# Redesigning a nanobody against a Streptomyces DUF2267 protein

The target was a DUF2267 domain-containing protein from Streptomyces.

Target sequence: MRQKALAEEARVQAAKLAKVADAVRGALKKAAREQSTSSWATLRRRLGSALPRLSADEQIEVLYQVDRNTSPDEPLLSTLLPVNDPGIAPAFRKAAARLGVDLPDDPGDLRDALDADVQRLHDLWRHR

Starting nanobody, numbered sequentially along the chain: QVQLVESGGGLVQAGGSLRLSCAASGSISSIKWMGWYRQAPGKQRDFLAVIYSNGIIRYADSVKGRFTISRDNAKNTAYLQMNSLKVEDTAVYYCAAISSTSFRADYWGQGTQVTVSS

The two are predicted to dock like this:
């Protein structure tokens, strides 16, 4: 009984994070279509209870889930966050690493790469 | 500079299996990832699976659990094992690779037809 209850709790938590990721993905698609960027604070304000307070590990998992189906020949949608929100950059780096995306270590090089990806995202989502 | 050659497509009954191969040649030391896509008539090209040079693998949700990507480093060949095939898996399957920091795939194979009959 305890083992079944723990498995059910894990399944409920995974479903919760998947729903959170869906909400975040939708908000980031909207930002991409609007040719804008976002921040974690903006997402929390706009999404309300759909984006609850998360641990650092949960934040990484949500960002990973936002892009786990993103084609490897397209920029990560989650790139719209660290370009405007340096506080999310550590979680973004860890999620990107799990997705197989190499990011520059140098902060200036990283900024340049993020700016280029934002432009590519804006171009891509102009027609979606 | 990189050439990609797919093989292994064909006609198969629903529930069956196929293994696709993608052999890479040329300037292969620069390849960052190899991946599989498919395109059904009248539809956009869909991402299916990718394997990165650092060993990370990702699958699209539509094929996770049924398809397996792998590579043979000695042969510079990526494989797509497709199990439990469905009629909706019917498409032209493409291998793709990238050799730069560009997010667009630099190289595409010519494609191999997979037809799943009921």
């Amino acid at each position: 009984m305890r083992q079944k209850a723990l498995a059910e709790e894990a399944r409920v938590q995974a479903a919760k994070l998947a729903k959170v990721a869906d909400a975040v993905r939708g908000a980031l698609k909207k930002a991409a279509r609007e040719q804008s960027t976002s921040s974690w604070a903006t997402l929390r304000r706009r999404l309300g209870s759909a984006l609850p307070r998360l641990s650092a590990d949960e934040q990484i998992e949500v960002l990973y889930q936002v892009d786990r189906n993103t084609s490897p020949d397209e920029p990560l949608l989650s790139t719209l966050l660290p370009v405007n929100d340096p506080g999310i950059a550590p979680a973004f780096r860890k999620a990107a690493a799990r997705l197989g995306v190499d990011l520059p270590d140098d902060p200036g090089d990283l900024r340049d790469a993020l700016d280029a990806d934002v432009q590519r995202l804006h171009d891509l989502w102009r027609h979606r | 500079q990189v050439q990609l050659v797919e093989s292994g497509g064909g006609l198969v009954q629903a529930g069956g299996s196929l293994r696709l191969s993608c052999a890479a040649s040329g300037s292969i030391s620069s390849i960052k990832w190899m991946g599989w896509y498919r395109q059904a008539p009248g539809k956009q090209r869909d991402f299916l699976a990718v394997i990165y040079s650092n060993g990370i693998i990702r699958y699209a949700d539509s094929v996770k659990g049924r398809f397996t990507i792998s590579r043979d480093n000695a042969k510079n060949t990526a494989y797509l094992q497709m199990n439990s095939l469905k009629v909706e898996d019917t498409a032209v399957y493409y291998c793709a690779a990238i050799s730069s920091t560009s997010f667009r795939a630099d190289y595409w194979g010519q494609g191999t037809q997979v037809t799943v009959s009921s």

All structures and effects on binding here were computed rather than measured, and they may be mistaken.

## CDR3 beside the target's Arg120

Round 1 made two mutations in the nanobody's CDR3 loop, F103H and R104P. Phe103 had only grazed the target's Arg120, and Arg104 its Asp73. Computed binding went up, and this variant became the parent, the design on which further mutations were made. His103 lightly touched target Asp117 and Arg120, while Pro104 brushed Arg120. Such faint contacts explained little, though removing a positive charge near that arginine may have helped.

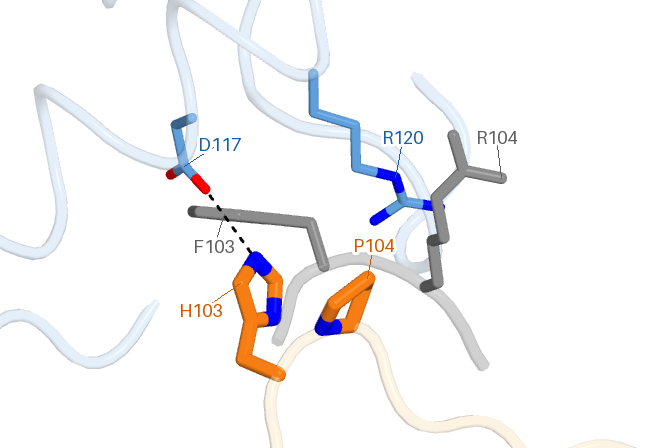
F103H and R104P near target Asp117 and Arg120, with old side chains in gray, new ones in orange and target residues in blue. Only one of the repeated predictions is pictured each time, with dashes for its possible hydrogen bonds; a bond that most other predictions lack is treated as absent in the text.

Round 2 combined T101S, at a threonine with no lasting target contact, and H103P, at the histidine that brushed target Asp117 and Arg120. Predicted binding was much weaker. The nanobody shifted on the target, and neither new residue found a steady partner, perhaps because the loop had changed shape.

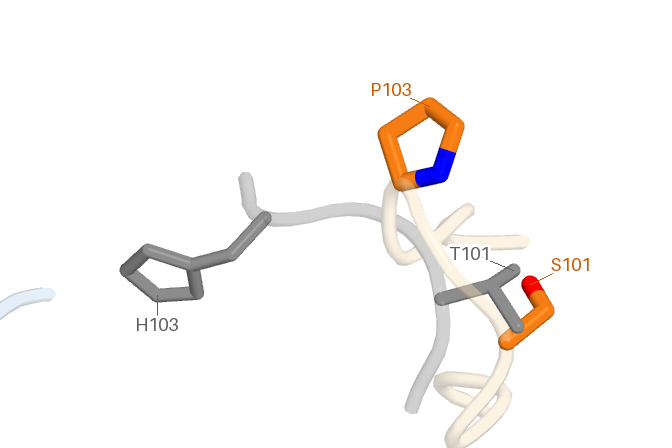
The nanobody mutations T101S and H103P.

## CDR2 and CDR3 along the target's loops

Round 3 introduced V50D and Y52H in CDR2, where Val50 rested against target Pro72 and Tyr52 against target Gly100. The pair was predicted to be strongly deleterious, and no reliable bound structure emerged. Burying a charged aspartate against a nonpolar proline ring was one likely cost, though the smaller ring at 52 could also have mattered.

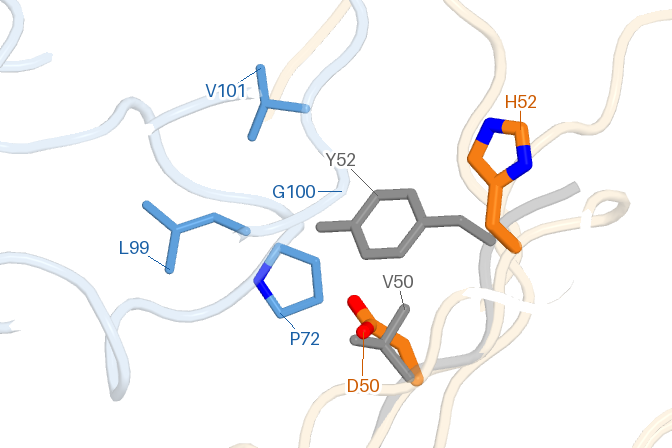
V50D and Y52H with target Pro72, Leu99, Gly100 and Val101.

In round 4, H103P came with A105V. His103 lay at the edge of target Asp117 and Arg120, and Ala105 had no consistent partner. Computed binding fell sharply, leaving the nanobody's placement uncertain. Proline and valine both restrict the backbone, and together they may have strained this version of CDR3.

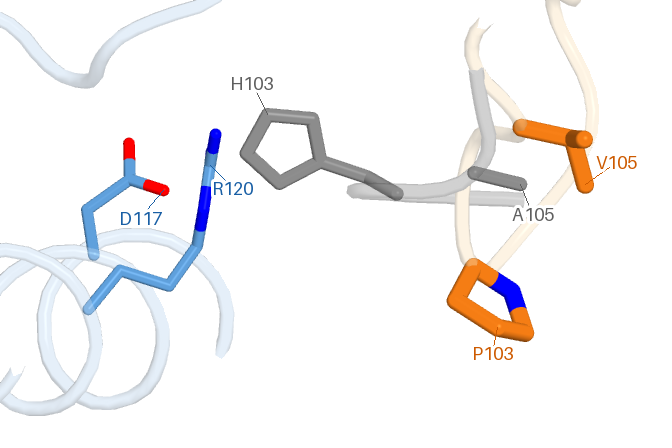
H103P and A105V with target Asp117 and Arg120.

Round 5 paired Y52L with D106R. Tyr52 covered target Gly100, whereas Asp106 made no regular contact across the interface. The mutations were predicted to diminish binding greatly, and the complex could not be modelled with confidence. Glycine leaves its backbone exposed, which may suit a flat ring better than a branched leucine, but the charge reversal at 106 was another possible cause.

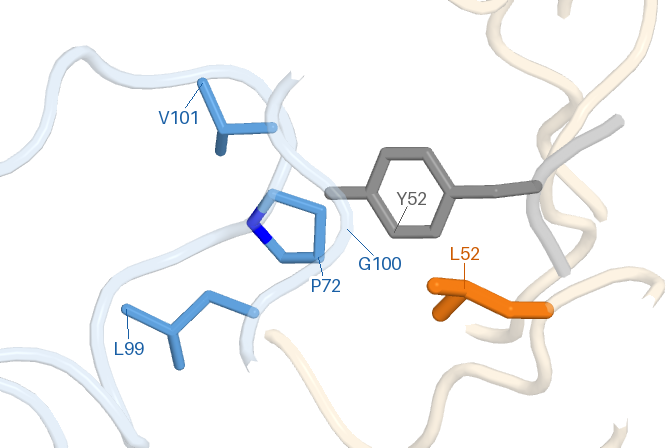
Y52L with target Pro72, Leu99, Gly100 and Val101.

Round 6 tried S53G and I56Y. Ser53 had no stable hold on the target, while Ile56 sat against its Gly100. Predicted binding was far weaker, with no dependable structure to inspect. Tyrosine may have been too bulky there, or glycine may have loosened the CDR2 turn.

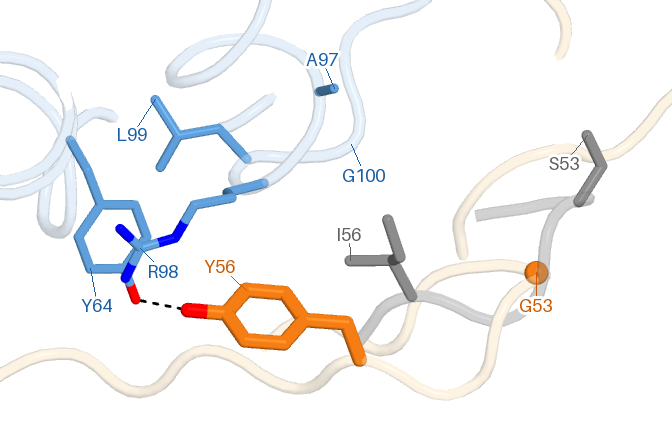
S53G and I56Y with target Tyr64 and Ala97 through Gly100.

## Nanobody positions 58 and 103

Round 7 made R58N and H103L. Arg58 hydrogen-bonded to the backbone of target Arg68, Thr70 and Leu99 and leaned on Leu99, while His103 skimmed target Asp117 and Arg120. Computed binding dropped steeply, and no clear binding mode remained. Asparagine was probably too short to bridge separate stretches of target backbone as arginine had, although its effect was not separated from that of H103L.

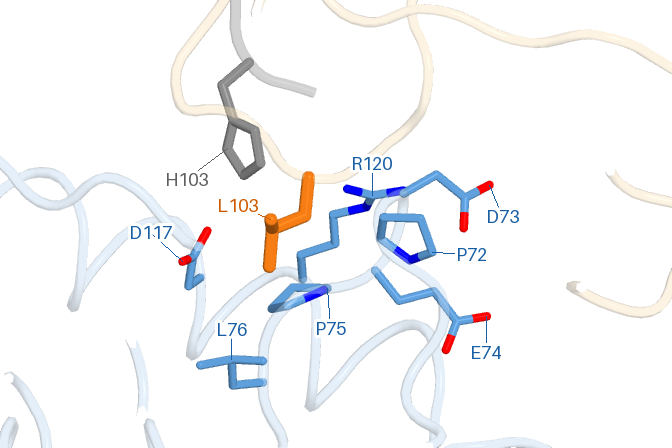
H103L with target Pro72 through Leu76, Asp117 and Arg120.

Round 8 replaced the same bridging arginine through R58I and added D106E at a position without a steady partner. This combination was predicted to be highly deleterious and gave no trustworthy complex. Isoleucine's side chain cannot donate hydrogen bonds, which made it a likelier cause than the charge-preserving change at 106.

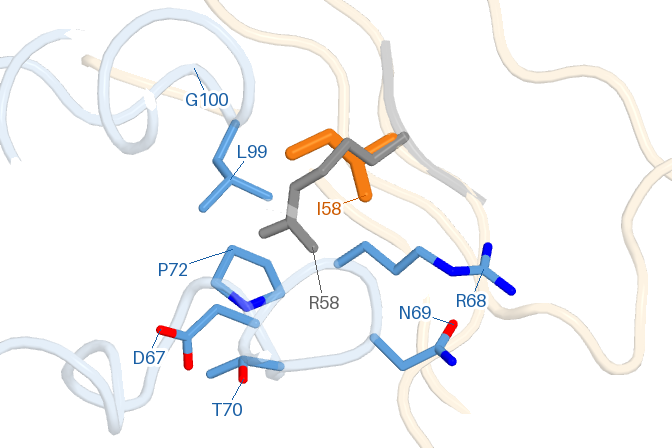
R58I with target Asp67 through Thr70, Pro72, Leu99 and Gly100.

Round 9 brought together I98S and H103P. The nanobody's Ile98 had no persistent target contact, and His103 had only its glancing ones with target Asp117 and Arg120. Predicted binding was much stronger, and the variant became the new parent.

Pro103 now nestled against target Asp73, Glu74 and Pro75, with its backbone hydrogen-bonded to target Arg120. The nanobody's Thr101 met target Val101 and bonded to the backbone of Asp102, and the backbone of Ala105 bonded to target Asp73. In exchange, Trp33 lost its packing against target Asp73, and Tyr37 against target Pro72. Ser98 itself gained no steady contact. Since H103P had fared poorly with other partners, serine may have let CDR3 settle into a shape that accommodated the proline, but I98S was never tested alone.

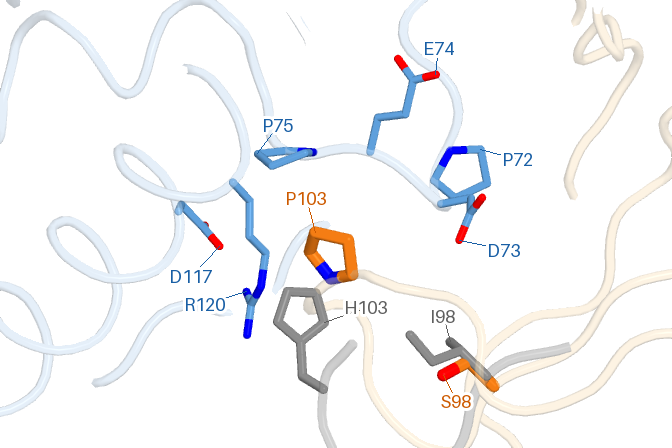
I98S and H103P with target Pro72 through Pro75, Asp117 and Arg120.

## Around the target's Gly100 and Asp73

Round 10 tested I56L and A105P. Ile56 lay against target Gly100, and Ala105 both touched target Asp73 and bonded to it through the backbone. Computed binding went down substantially. Leu56 only skirted target Ala97, Arg98 and Gly100, while Pro105 stayed against Asp73 without the hydrogen bond. Proline has no backbone NH to donate, so that loss and the looser fit at 56 were both plausible causes.

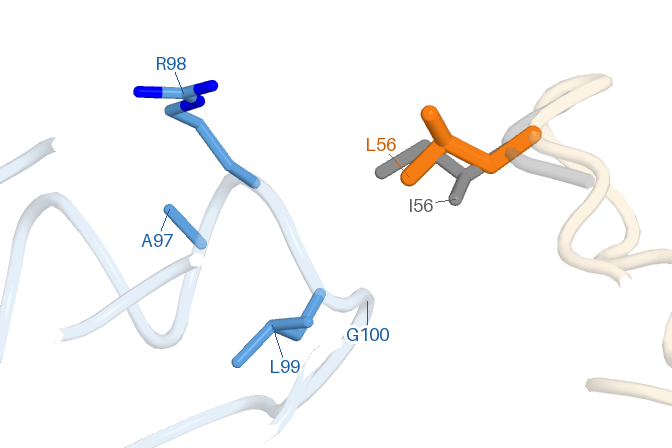
I56L with target Ala97, Arg98, Leu99 and Gly100.

Round 11 made Y52F and T101D. In this parent, Tyr52 covered target Gly100 and hydrogen-bonded to the backbone of Leu99, while Thr101 touched target Val101 and bonded to the backbone of Asp102. The pair was predicted to diminish binding severely, and the bound arrangement was uncertain. Both mutations removed a hydroxyl, probably costing those bonds, and target Asp102 may also have repelled the new aspartate.

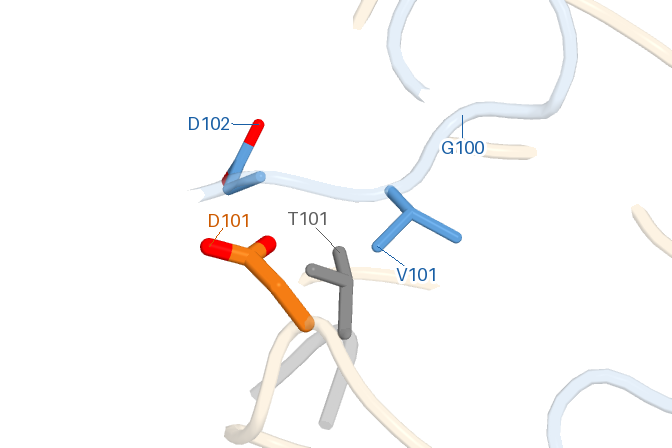
T101D with target Gly100, Val101 and Asp102.

In round 12, Y52G removed the side chain that met target Leu99 and Gly100, and P104R restored arginine where proline had grazed target Asp73 and Arg120. Predicted binding came out far weaker. Gly52 held no stable contact, and Arg104 pressed against Asp73 but brought its positive charge close to Arg120. Thr101 also lost its packing against target Val101, as did Pro103 against Asp73 and Phe47 against target Asn69. The missing ring and charge repulsion could each have contributed.

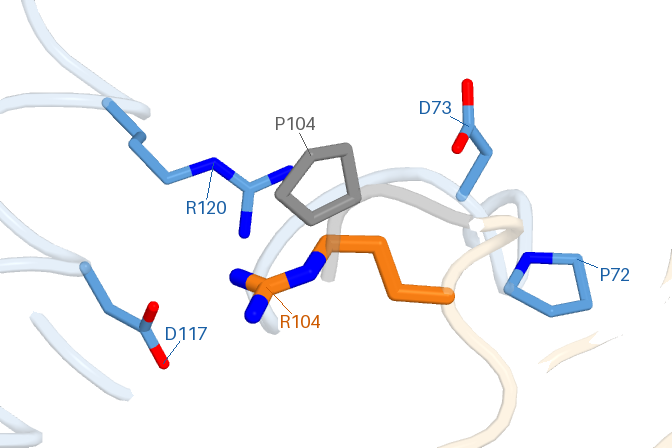
P104R with target Pro72, Asp73, Asp117 and Arg120.

Round 13 revisited those positions with Y52S and P104F, replacing the tyrosine at target Leu99 and Gly100 and the proline near target Asp73 and Arg120. Computed binding plunged, with no convincing complex. Serine kept a hydroxyl but probably lacked the reach to use it, and phenylalanine may have disturbed the bend of CDR3.

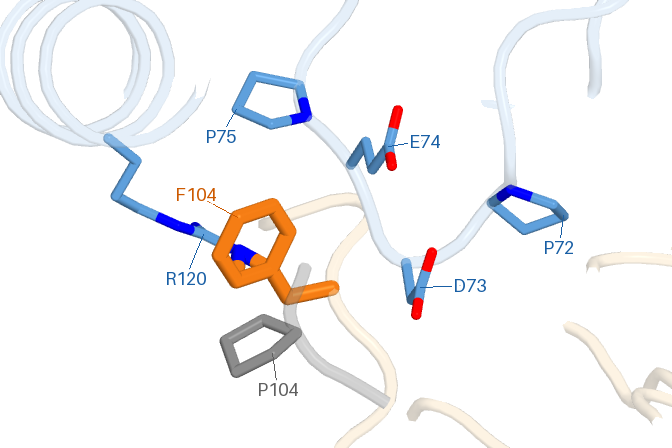
P104F with target Pro72 through Pro75 and Arg120.

## The CDRs around the target's Pro72 and Val101

Round 14 combined W33Q in CDR1 with T101S. Trp33 lay against target Pro72, and Thr101 engaged target Val101 and Asp102. The predicted effect was strongly deleterious, and the nanobody could not be placed reliably. Aromatic rings stack well on proline, so glutamine may have been a poor substitute, while serine lacked threonine's methyl group for packing.

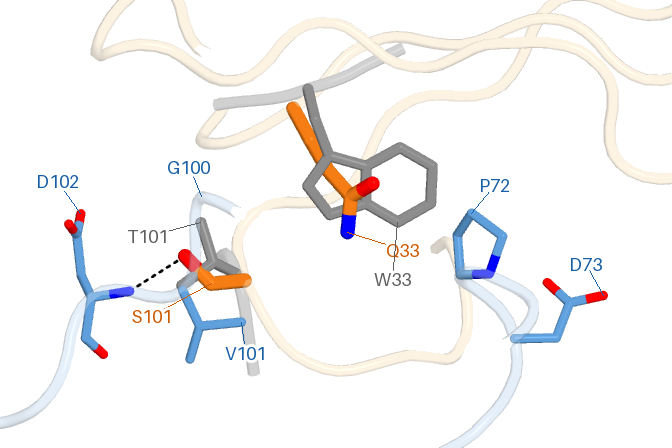
W33Q and T101S with target Pro72, Asp73 and Gly100 through Asp102.

Round 15 exchanged both CDR3 prolines through P103L and P104K. Pro103 fitted against target Asp73 through Pro75 and bonded to Arg120, whereas Pro104 only brushed Asp73 and Arg120. Computed binding went down by a wide margin. Both new residues made only faint contacts. Target Asp73 regained its packing with the nanobody's Trp33, but lost its contacts with Ala105 and a salt bridge to framework Arg45. The rigid prolines may have been holding the loop in position.

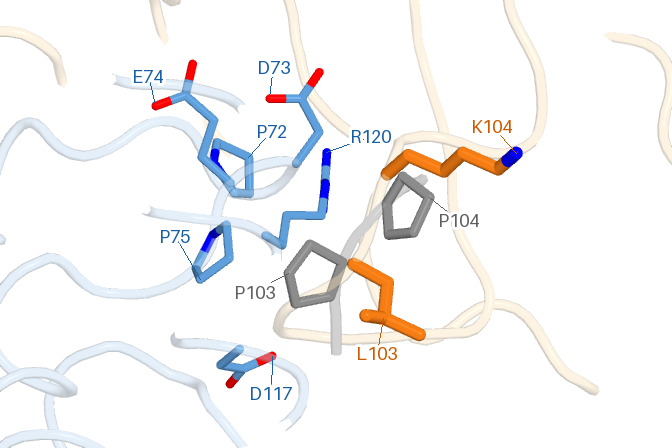
P103L and P104K with target Pro72 through Pro75, Asp117 and Arg120.

Round 16 made T101S and P103L, changing the threonine at target Val101 and Asp102 and the proline at target Asp73 through Pro75 and Arg120. Predicted binding was weaker, though less drastically than in round 15. Leu103 preserved the proline's contacts, including the backbone hydrogen bond, perhaps because Pro104 still shaped the loop. Ser101 barely reached Asp102, and Tyr52 lost its bond to target Leu99, suggesting a cost on that side of the interface.

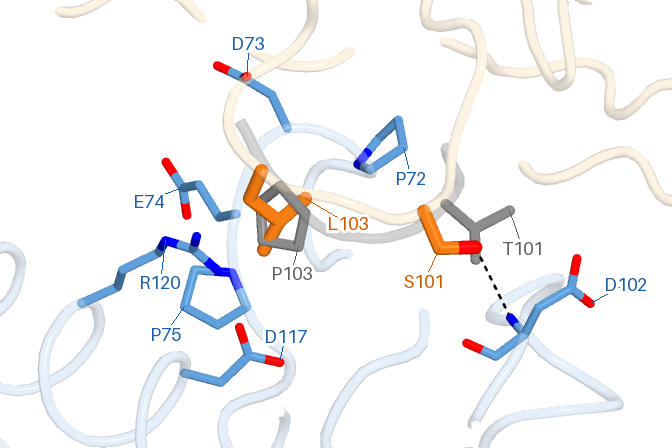
T101S and P103L with target Pro72 through Pro75, Asp102 and Arg120.

Round 17 introduced R58L and T101I. Both old side chains hydrogen-bonded to the target's backbone, Arg58 at Arg68, Thr70 and Leu99, and Thr101 at Asp102. The mutations were predicted to diminish binding heavily, and no credible bound structure resulted. The likely reason was that hydrocarbon side chains could replace none of those bonds.

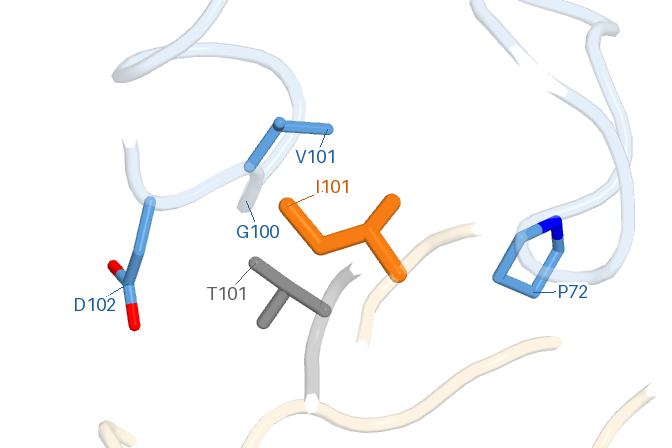
T101I with target Pro72, Gly100, Val101 and Asp102.

Round 18 tried W33Y and I56W, at residues resting on target Pro72 and Gly100, respectively. Computed binding fell far below the parent's. Both replacements kept those contacts, but Arg58 lost its hydrogen bond to target Leu99. The bulky Trp56 may have nudged the arginine aside, and Tyr33 offered Pro72 a smaller ring.

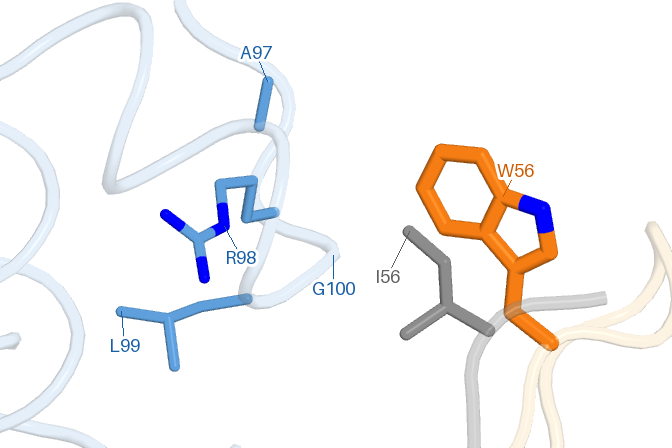
I56W with target Ala97, Arg98, Leu99 and Gly100.

## The whole interface

The best design was the one from round 9. It carried I98S, F103P (by way of histidine) and R104P, and its predicted binding was much stronger than the starting nanobody's, with a confidently modelled interface.

Final sequence: QVQLVESGGGLVQAGGSLRLSCAASGSISSIKWMGWYRQAPGKQRDFLAVIYSNGIIRYADSVKGRFTISRDNAKNTAYLQMNSLKVEDTAVYYCAASSSTSPPADYWGQGTQVTVSS

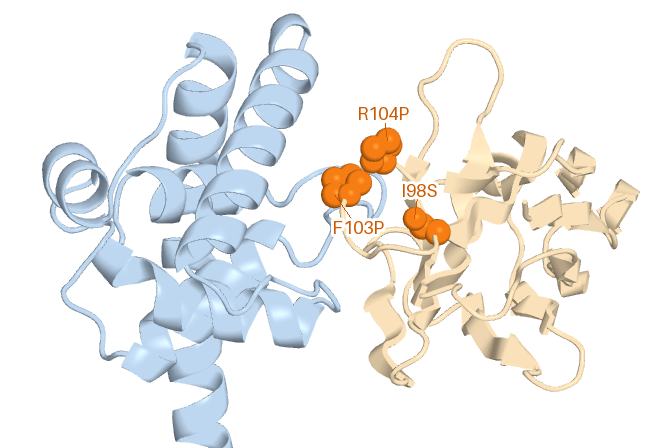
The final complex, with the target in pale blue, the nanobody in pale orange and side chains that differ from the start as orange spheres.

The predictions favored a binder that covered the target's loops and hydrogen-bonded to their exposed backbone. That meant aromatic or nonpolar residues around target Pro72 (Trp33, Phe47 and Val50), with Tyr52 and Ile56 over target Gly100. The backbone bonds came from the long Arg58 and the hydroxyls of Tyr52 and Thr101. In CDR3, the favored combination was a small Ser98, prolines at 103 and 104, and a free backbone NH at 105 for target Asp73.

The model also showed salt bridges from the nanobody's Lys32, Arg45 and Asp61 to target Asp102, Asp73 and Arg68, respectively, along with framework contacts from Tyr37 and Trp108. None of these positions was varied.

Because mutations came in pairs, the preferences at single positions remained inferences. Within that limit, the predictions argued against aspartate at nanobody position 50 or 101, positive charge at 104, bulky aromatics or even leucine at 56, and proline at 105. They also disfavored every variant that replaced Trp33, Tyr52, Arg58 or Thr101, however conservative the substitution looked.